The target is a DUF4158 domain-containing protein from Ktedonobacterales, or possibly one domain of it.

Target sequence: MKCQWEHEELIEHWILSAWDQAQVGNKTGATRLGFAVLLKFFQRKGRFPFFKNEIPGGIISFVATQVGVEPSEYLQYDWQGRTIEYHRALIRKALGFKESSQEDAAHATVAHDRSASARTSR

Starting nanobody, numbered sequentially along the chain: EVKLVESGGGLVQPGGSLRLSCAASGSISNFNLMGWYRQTPGKQRDLVADIFSNGNTFYGDSVKGRFTISRDNTKNTVYLQMNSLKPEDTAVYYCYGVLNSGRRYWGQGTQVTVSS

In silico complex, binder last:
Amino acid sequence: MKCQWEHEELIEHWILSAWDQAQVGNKTGATRLGFAVLLKFFQRKGRFPFFKNEIPGGIISFVATQVGVEPSEYLQYDWQGRTIEYHRALIRKALGFKESSQEDAAHATVAHDRSASARTSR
Amino acid sequence: EVKLVESGGGLVQPGGSLRLSCAASGSISNFNLMGWYRQTPGKQRDLVADIFSNGNTFYGDSVKGRFTISRDNTKNTVYLQMNSLKPEDTAVYYCYGVLNSGRRYWGQGTQVTVSS
């Protein structure tokens, strides 16, 4: 895979920060790689992947190198199990804690249900 | 500001070797990632090699097994050892780096020509 956008995509969006590495923590093997991929994908797209093969193999390899896991371990990450559900929940919580716009999202929901919410000085 | 300066390019016969250097004006320990890509006229840029702060390396498929990236923190330099060179490796080779902050830097490039 030799296109310019792929290399720039990797550098721009698929490098794990120190914060990302802390979220990955002490996970190992398939769990470590699967979690790291889900985390970076969610940060990039604002959603989780709909299916395992949505993520190109080049991206999987790039992430795997950073977390010290063989790319083939990705095949062992269960896309229908409780582990992935747990990882999705952890990631939503971690990014929601990190996001300063949580109150804005809650406000938008309240504003939709109640046109004159006291929470905003409307 | 960090500057990245490539050197070591040149003309080499097929099967030969070259060693590229990328000298940084600041400490390379502040980079999360440093690496090389290459550009052939009329073609898309190729990923050549990356080296991460943890020491792990990532290679493009066309160079795996032939090229080796390394870094020397005491000289603030990243190296690309290129062995078993082929005419298809002819390109301008660019160094780049990504700081821990996410800020990116690119060099000006060095020409490598593989020709009999």

Every structure and outcome here is a computational prediction, and none comes from an experiment.

Our first trial combines Leu33Phe in the nanobody's CDR1 with Asp50Thr in CDR2. Here's the takeaway: predicted binding deteriorates. Leu33 rests against the target's Ile15, while Asp50 only grazes its His7 and Phe62. The variant has no reliable placement on the target, and we can't separate the two mutations' effects, so the starting design remains the running best.

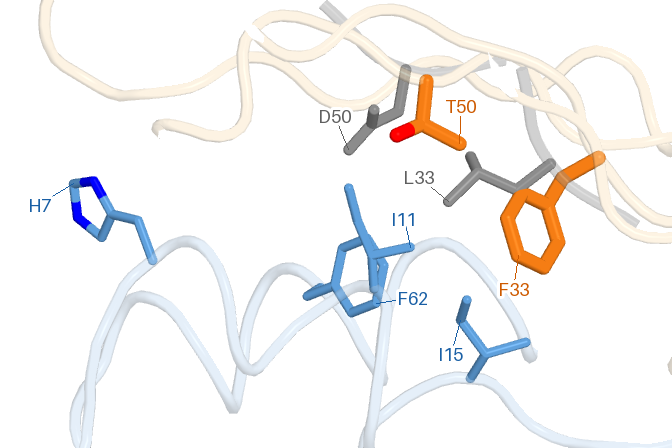
Leu33Phe and Asp50Thr near the target's His7, Ile11, Ile15 and Phe62, with old side chains gray, new ones orange and target residues blue. In every panel, a dashed line is a polar contact in that particular model; only those that persist from model to model count as bonds in the text.

Next come Phe52Tyr in CDR2 and Tyr96Ser in CDR3. Introduced into the running best, they produce a large loss in predicted binding. Phe52 lies against the target's Phe62, Thr65 and Gln66, and Tyr96 contacts its Ile11 and hydrogen-bonds to its His7. One ring gains a hydroxyl, the other disappears, and either change could explain why no dependable complex emerges.

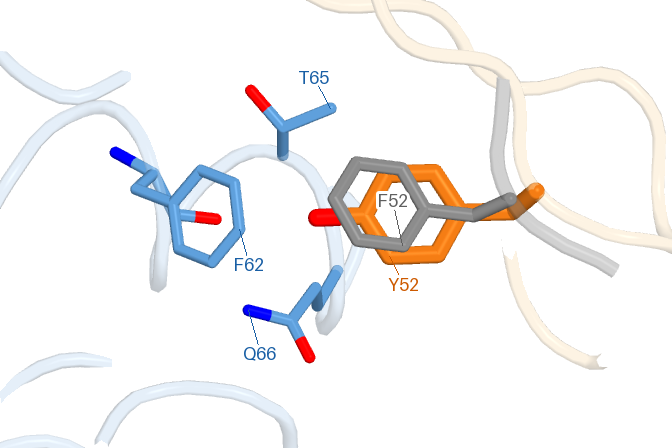
Phe52Tyr, with the variant laid onto the earlier design's pose, beside the target's Phe62, Thr65 and Gln66.

Now take Asn100Thr in CDR3. What it does, basically, is leave predicted binding about where it was. Neither small polar side chain makes a lasting contact with the target, so there is presumably little to gain or lose. We keep Asn100.

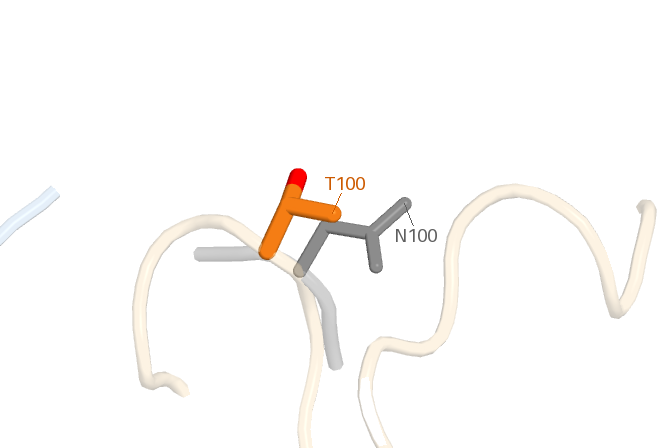
Asn100Thr, with no target residue close enough to be drawn.

Here's the takeaway for Asp50Trp: predicted binding holds roughly steady. Where aspartate hardly reaches the target, the broad indole ring settles against His7, Leu10, Ile11 and Phe62, and the binder's Leu33 also meets Phe62. But the binder's Asn32 loses its hydrogen bond to the target's Leu16 backbone, and framework residues Tyr37 and Arg45 let go of the target's His7 and Gln4, respectively. Gains and losses may simply cancel, and the running best is unchanged.

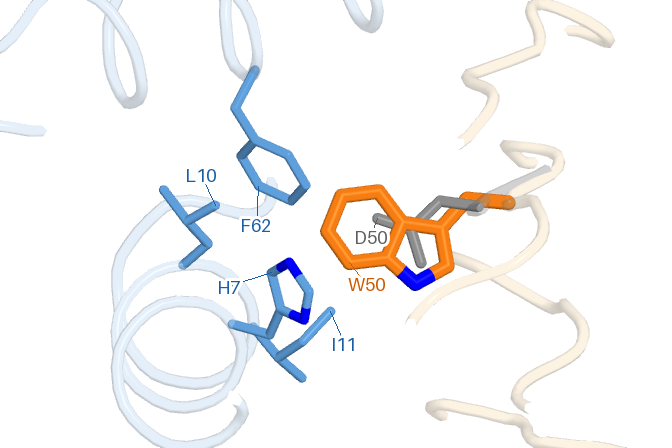
Asp50Trp with the target's His7, Leu10, Ile11 and Phe62.

The following trial pairs Leu33Phe with Tyr96Phe. Together they produce a large loss in computed binding. Position 33 gets bulkier next to the target's Ile15, and position 96 loses the hydroxyl that can hydrogen-bond to the target's His7. Both are plausible costs, but with two changes and no trustworthy structure, we can't assign the blame.

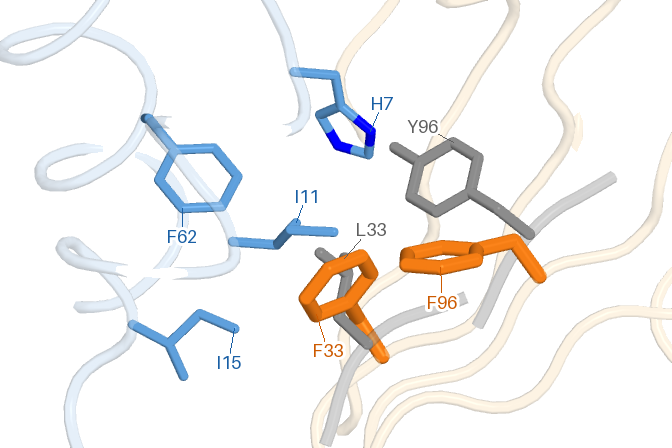
Leu33Phe and Tyr96Phe near the target's His7, Ile11, Ile15 and Phe62.

What Arg104Ile does, in CDR3, is sharply reduce predicted binding. Arginine lies against the target's Ile11 and Glu12 and forms a salt bridge with the latter. Isoleucine is shorter and uncharged, and the variant finds no settled position. Hydrophobic bulk alone apparently can't stand in for arginine's reach and polar tip.

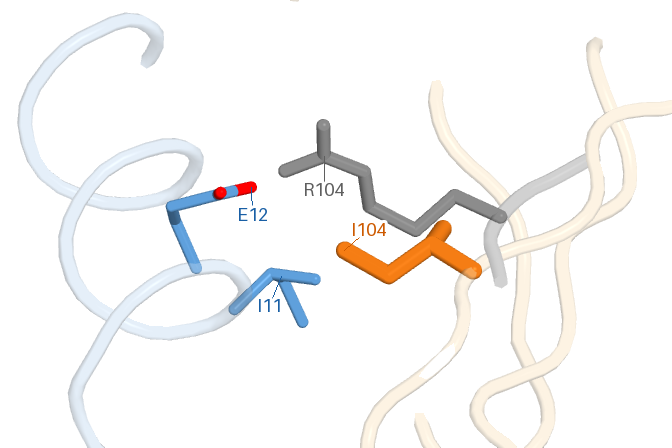
Arg104Ile beside the target's Ile11 and Glu12.

Here's the takeaway for Phe58Arg, in CDR2: modelled binding deteriorates. The binder's phenylalanine covers Ser61, Phe62 and Thr65 on a target helix. With arginine, the complex becomes uncertain. A likely reading is that this uncharged patch gives a positive side chain no partner to make up for the lost ring.

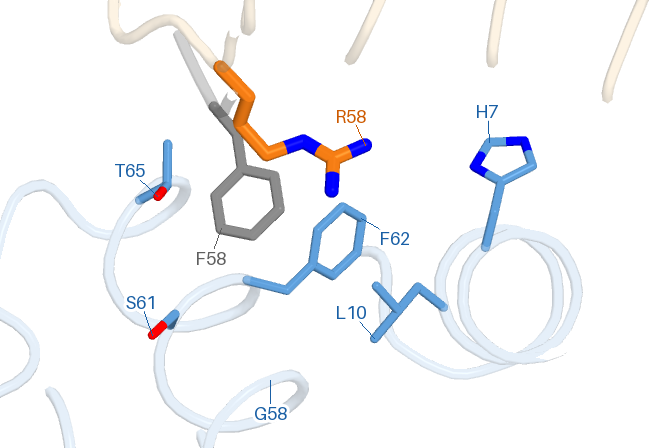
Phe58Arg with the target's His7, Leu10, Gly58, Ser61, Phe62 and Thr65.

Let's move next door to Thr57Asn. Introduced into the running best, it produces a large loss in predicted binding, and no convincing complex forms. Thr57 only brushes the target's Thr65, so its contacts don't explain this. Perhaps the branched threonine helps hold CDR2 in shape.

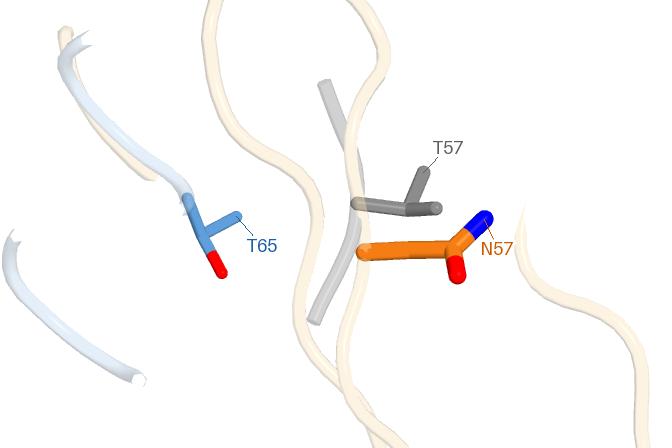
Thr57Asn near the target's Thr65.

Now consider Leu33Tyr. What it does, basically, is cut predicted binding severely. Leucine makes a nonpolar contact with the target's Ile15, whereas the tyrosine variant can't be placed reliably. This mutation stands alone, so it suggests that a large ring fits poorly here, consistent with both trials containing Leu33Phe.

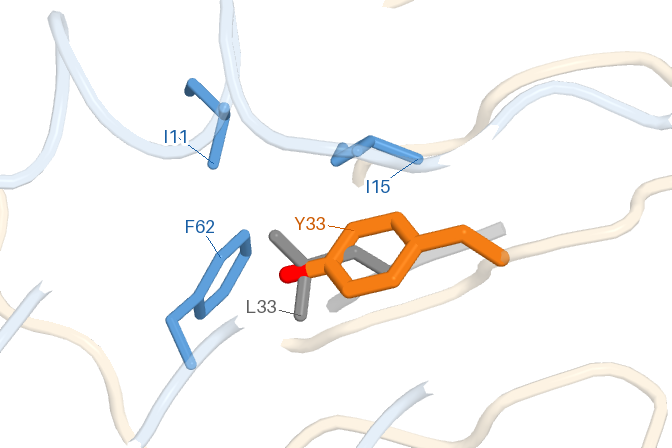
Leu33Tyr with the target's Ile11, Ile15 and Phe62.

Here's the takeaway for Arg104Gly: computed binding deteriorates badly. Removing the side chain removes the means of contacting the target's Ile11 and pairing with its Glu12, and no clear arrangement results. Glycine may also loosen the loop, but what it shares with isoleucine is the absence of a long, charged arm.

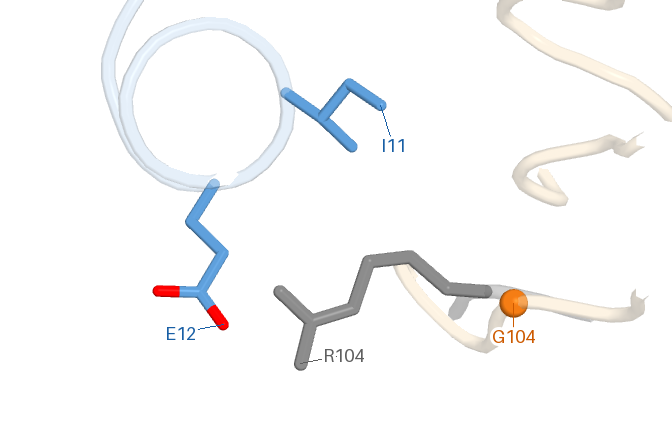
Arg104Gly beside the target's Ile11 and Glu12.

Introduced into the running best, Tyr96Glu produces a large loss in predicted binding. Tyrosine offers the target's His7 and Ile11 a flat ring, plus a hydrogen bond for His7. Glutamate could accept a hydrogen bond too, but it lacks the ring and would bring charge next to a hydrophobic residue. That may be why the variant has no well-defined fit.

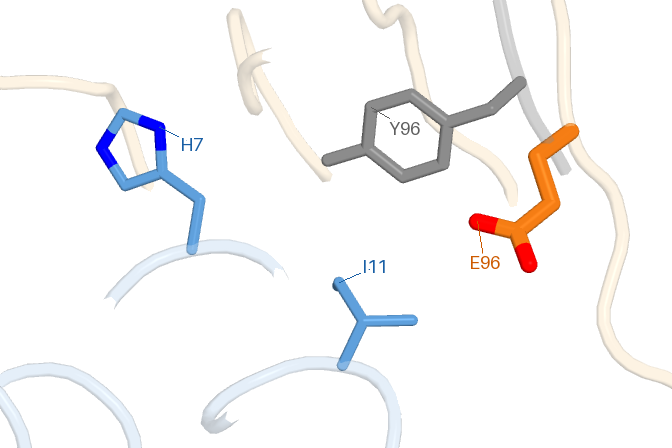
Tyr96Glu beside the target's His7 and Ile11.

The next trial combines Asp50Trp with Phe58Ile. What the pair does is boost predicted binding. Trp50 again spans the target's His7, Leu10, Ile11 and Phe62, while Ile58 keeps the contacts with its Phe62 and Thr65 but gives up Ser61. The binder's Arg104 gains a salt bridge to the target's Glu8, and the binder's Asn32, Tyr37 and Arg45 lose the same contacts as before.

Remember that tryptophan alone made little difference. The smaller isoleucine may accommodate it better, though we haven't seen Phe58Ile by itself. Both mutations go into the new running best.

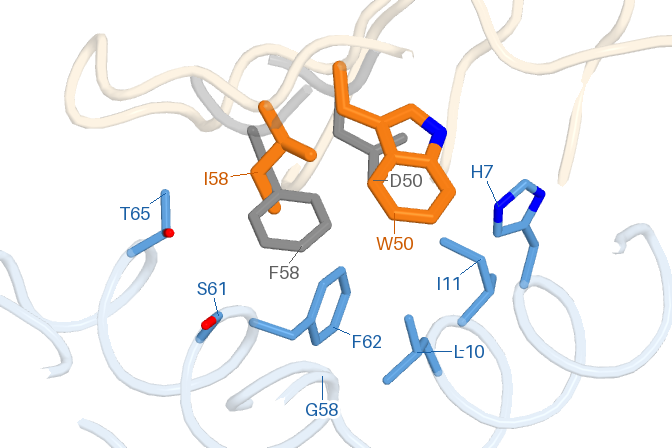
Asp50Trp and Phe58Ile with the target's His7, Leu10, Ile11, Gly58, Ser61, Phe62 and Thr65.

From there we try Phe52Ile with Ile58Met. Here's the takeaway: predicted binding deteriorates sharply. Both original side chains press on the target's Phe62 and Thr65, and Phe52 also reaches its Gln66. The replacements are still hydrophobic, yet no reliable complex appears. Shape probably matters too, although we can't say at which position.

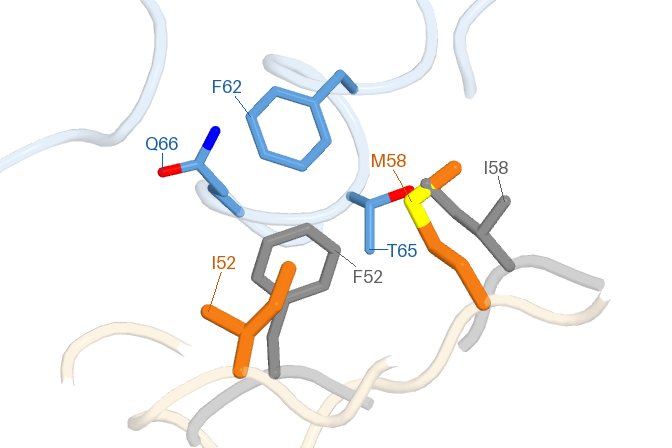
Phe52Ile and Ile58Met with the target's Phe62, Thr65 and Gln66.

Introduced into the running best, Ile58Lys produces a loss in modelled binding. Lysine abandons the target's Phe62 and Thr65 and just skims its Ser61. The binder's Tyr96 picks up a contact with the target's Ile11, evidently not enough to compensate. As with arginine, a long, positive side chain seems ill suited to this patch, so Ile58 stays.

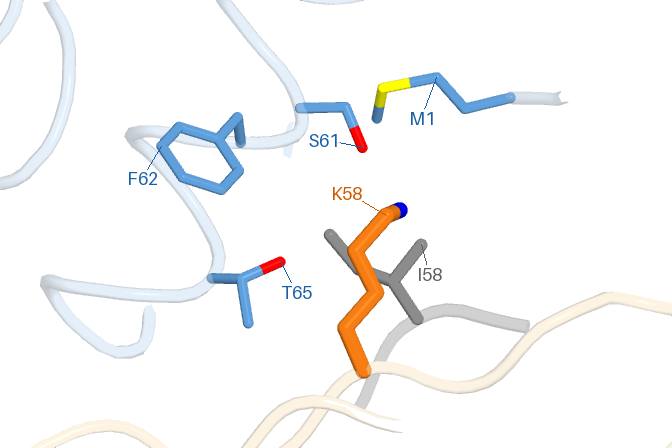
Ile58Lys with the target's Met1, Ser61, Phe62 and Thr65.

Now to Gly102Leu in CDR3. What it does, basically, is boost predicted binding. Glycine has no lasting contact with the target, whereas leucine reaches Ile15, a natural partner for a nonpolar side chain. The binder's Asn32 also regains its hydrogen bond to the target's Leu16 backbone. Either may contribute, and we carry Leu102 forward.

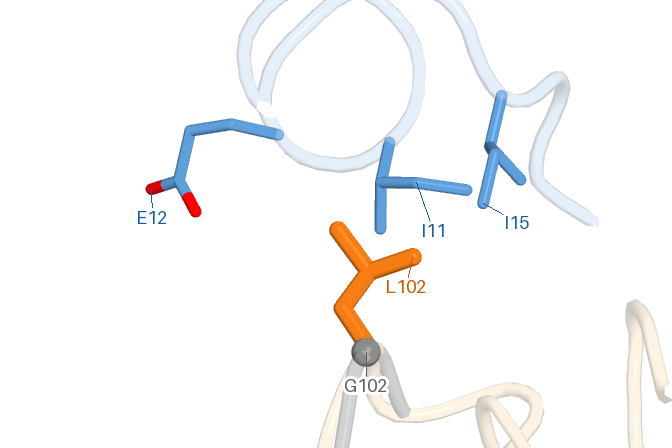
Gly102Leu with the target's Ile11, Glu12 and Ile15.

Here's the takeaway for Phe52Ser: computed binding deteriorates drastically. Serine is too small to cover the target's Phe62, Thr65 and Gln66 as the ring does, and the variant's placement becomes doubtful. With just one change, this is our most direct evidence that Phe52 helps anchor the interface.

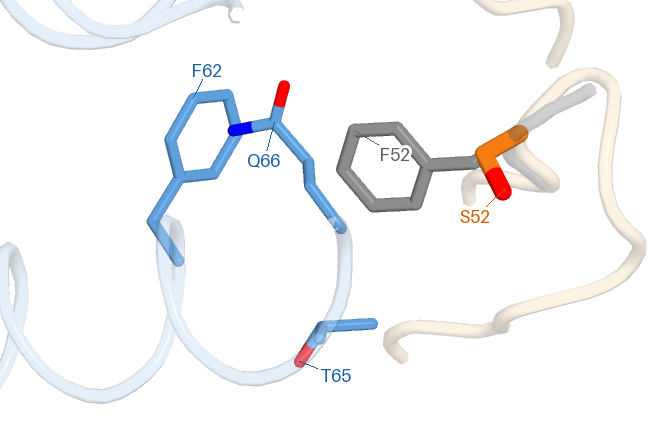
Phe52Ser, with the variant laid onto the earlier design's pose, beside the target's Phe62, Thr65 and Gln66.

Introduced into the running best, Asn56Ser in CDR2 produces a loss in predicted binding. Asparagine sits against the target's Thr65 and hydrogen-bonds to its backbone. Serine makes only a glancing contact there. It is polar too, but probably too short to make that bond, so we keep Asn56.

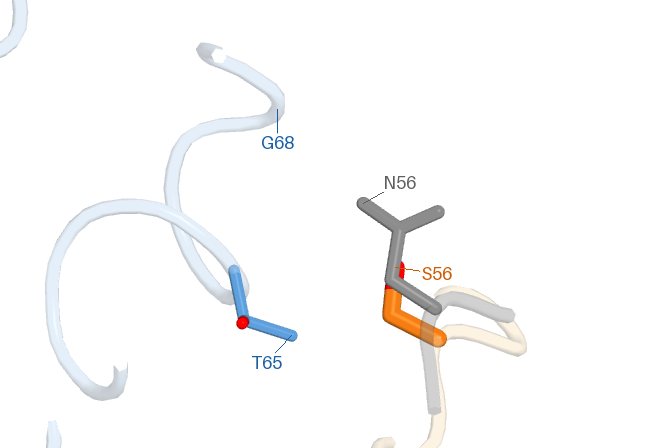
Asn56Ser near the target's Thr65 and Gly68.

Over in CDR1, what Asn32Ser does is boost predicted binding. Serine gives up asparagine's contact with the target's Ile15 but keeps the hydrogen bond to its Leu16 backbone. Meanwhile CDR3 shifts its contacts: Asn100 forms a backbone-to-backbone hydrogen bond with the target's Ala18, Leu102 reaches the target's Ser17, and Tyr96 gains contact with the target's Ile11. The binder's Val98 and Arg104 stop leaning on Ile11, and Arg104 loses its salt bridge to the target's Glu8.

The smaller residue may let CDR3 settle more closely along this target loop. Ser32 joins the running best.

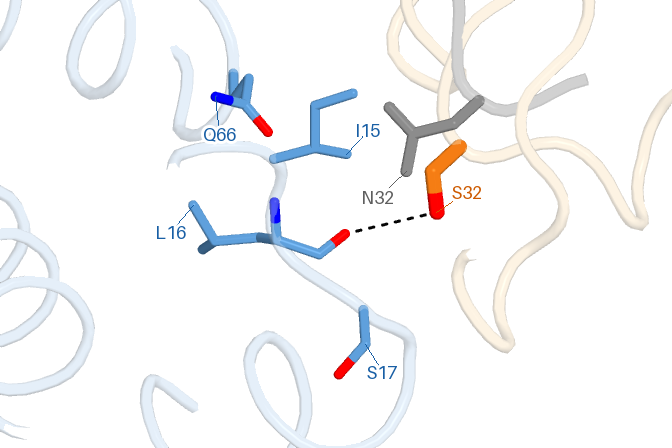
Asn32Ser with the target's Ile15, Leu16, Ser17 and Gln66.

Here's the takeaway for Leu102Lys: predicted binding holds about steady. Lysine keeps neither of leucine's contacts with the target's Ile15 and Ser17, but the binder's Ser101 takes them over, and its Leu33 meets the target's Phe62. Hydrogen bonds from the binder's Ser32, Asn100 and Arg104 to the target backbone disappear. The contacts don't fully explain the tie, though the neighbor may compensate. We keep Leu102.

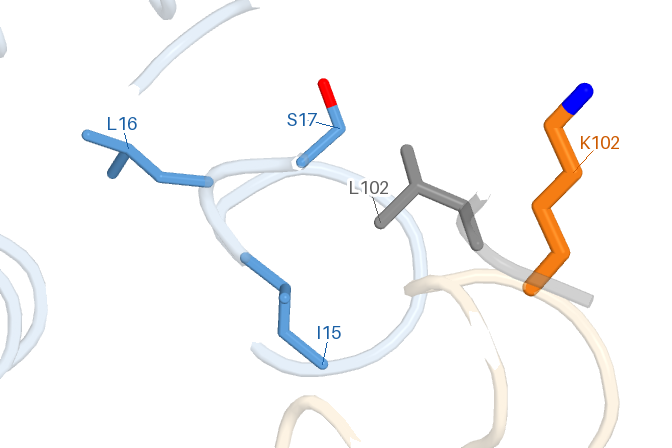
Leu102Lys near the target's Ile15, Leu16 and Ser17.

The best design overall, then, carries Asn32Ser, Asp50Trp, Phe58Ile and Gly102Leu. It is predicted to bind far better than the starting nanobody, with a confidently modelled interface.

Final sequence: EVKLVESGGGLVQPGGSLRLSCAASGSISNFSLMGWYRQTPGKQRDLVAWIFSNGNTIYGDSVKGRFTISRDNTKNTVYLQMNSLKPEDTAVYYCYGVLNSLRRYWGQGTQVTVSS

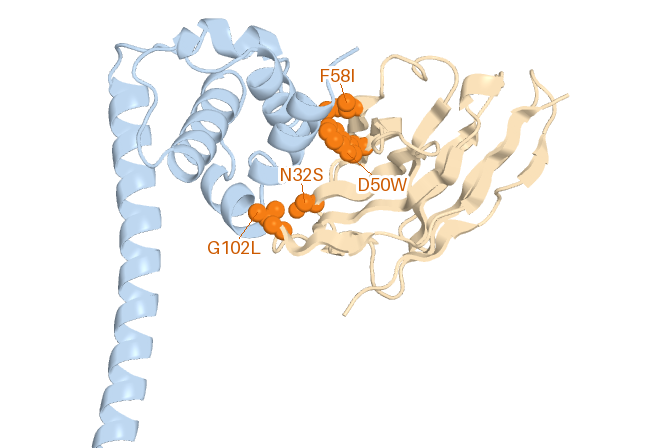
The whole final complex, with the target pale blue, the binder pale orange and the side chains that differ from the start as orange spheres.

So what does this target want? On its helices, the predictions favor hydrophobic coverage: the binder's Trp50 across His7, Leu10, Ile11 and Phe62, paired with a compact Ile58 on Phe62 and Thr65, and an aromatic Phe52 over Phe62, Thr65 and Gln66. Beside these, the binder's Asn54 and Asn56 supply hydrogen bonds to the target backbone.

Along the target loop from Ile15 to Ala18, they favor aliphatic side chains at binder positions 33 and 98, a small hydrogen-bonding serine at 32, and leucine over glycine at 102, where lysine is also tolerated. They favor keeping the binder's Tyr96 and Arg104 as well. In the final model, Tyr96 rests on the target's Ile11 and Arg104 hydrogen-bonds to that residue's backbone, so their original polar partners need not be the whole reason.

As for what to avoid in the binder, the predictions argue against large rings at 33, positive charge at 58, glutamate at 96, shortening the side chains at 52, 56 or 104, and asparagine in place of Thr57, a residue that seems to matter despite hardly meeting the target.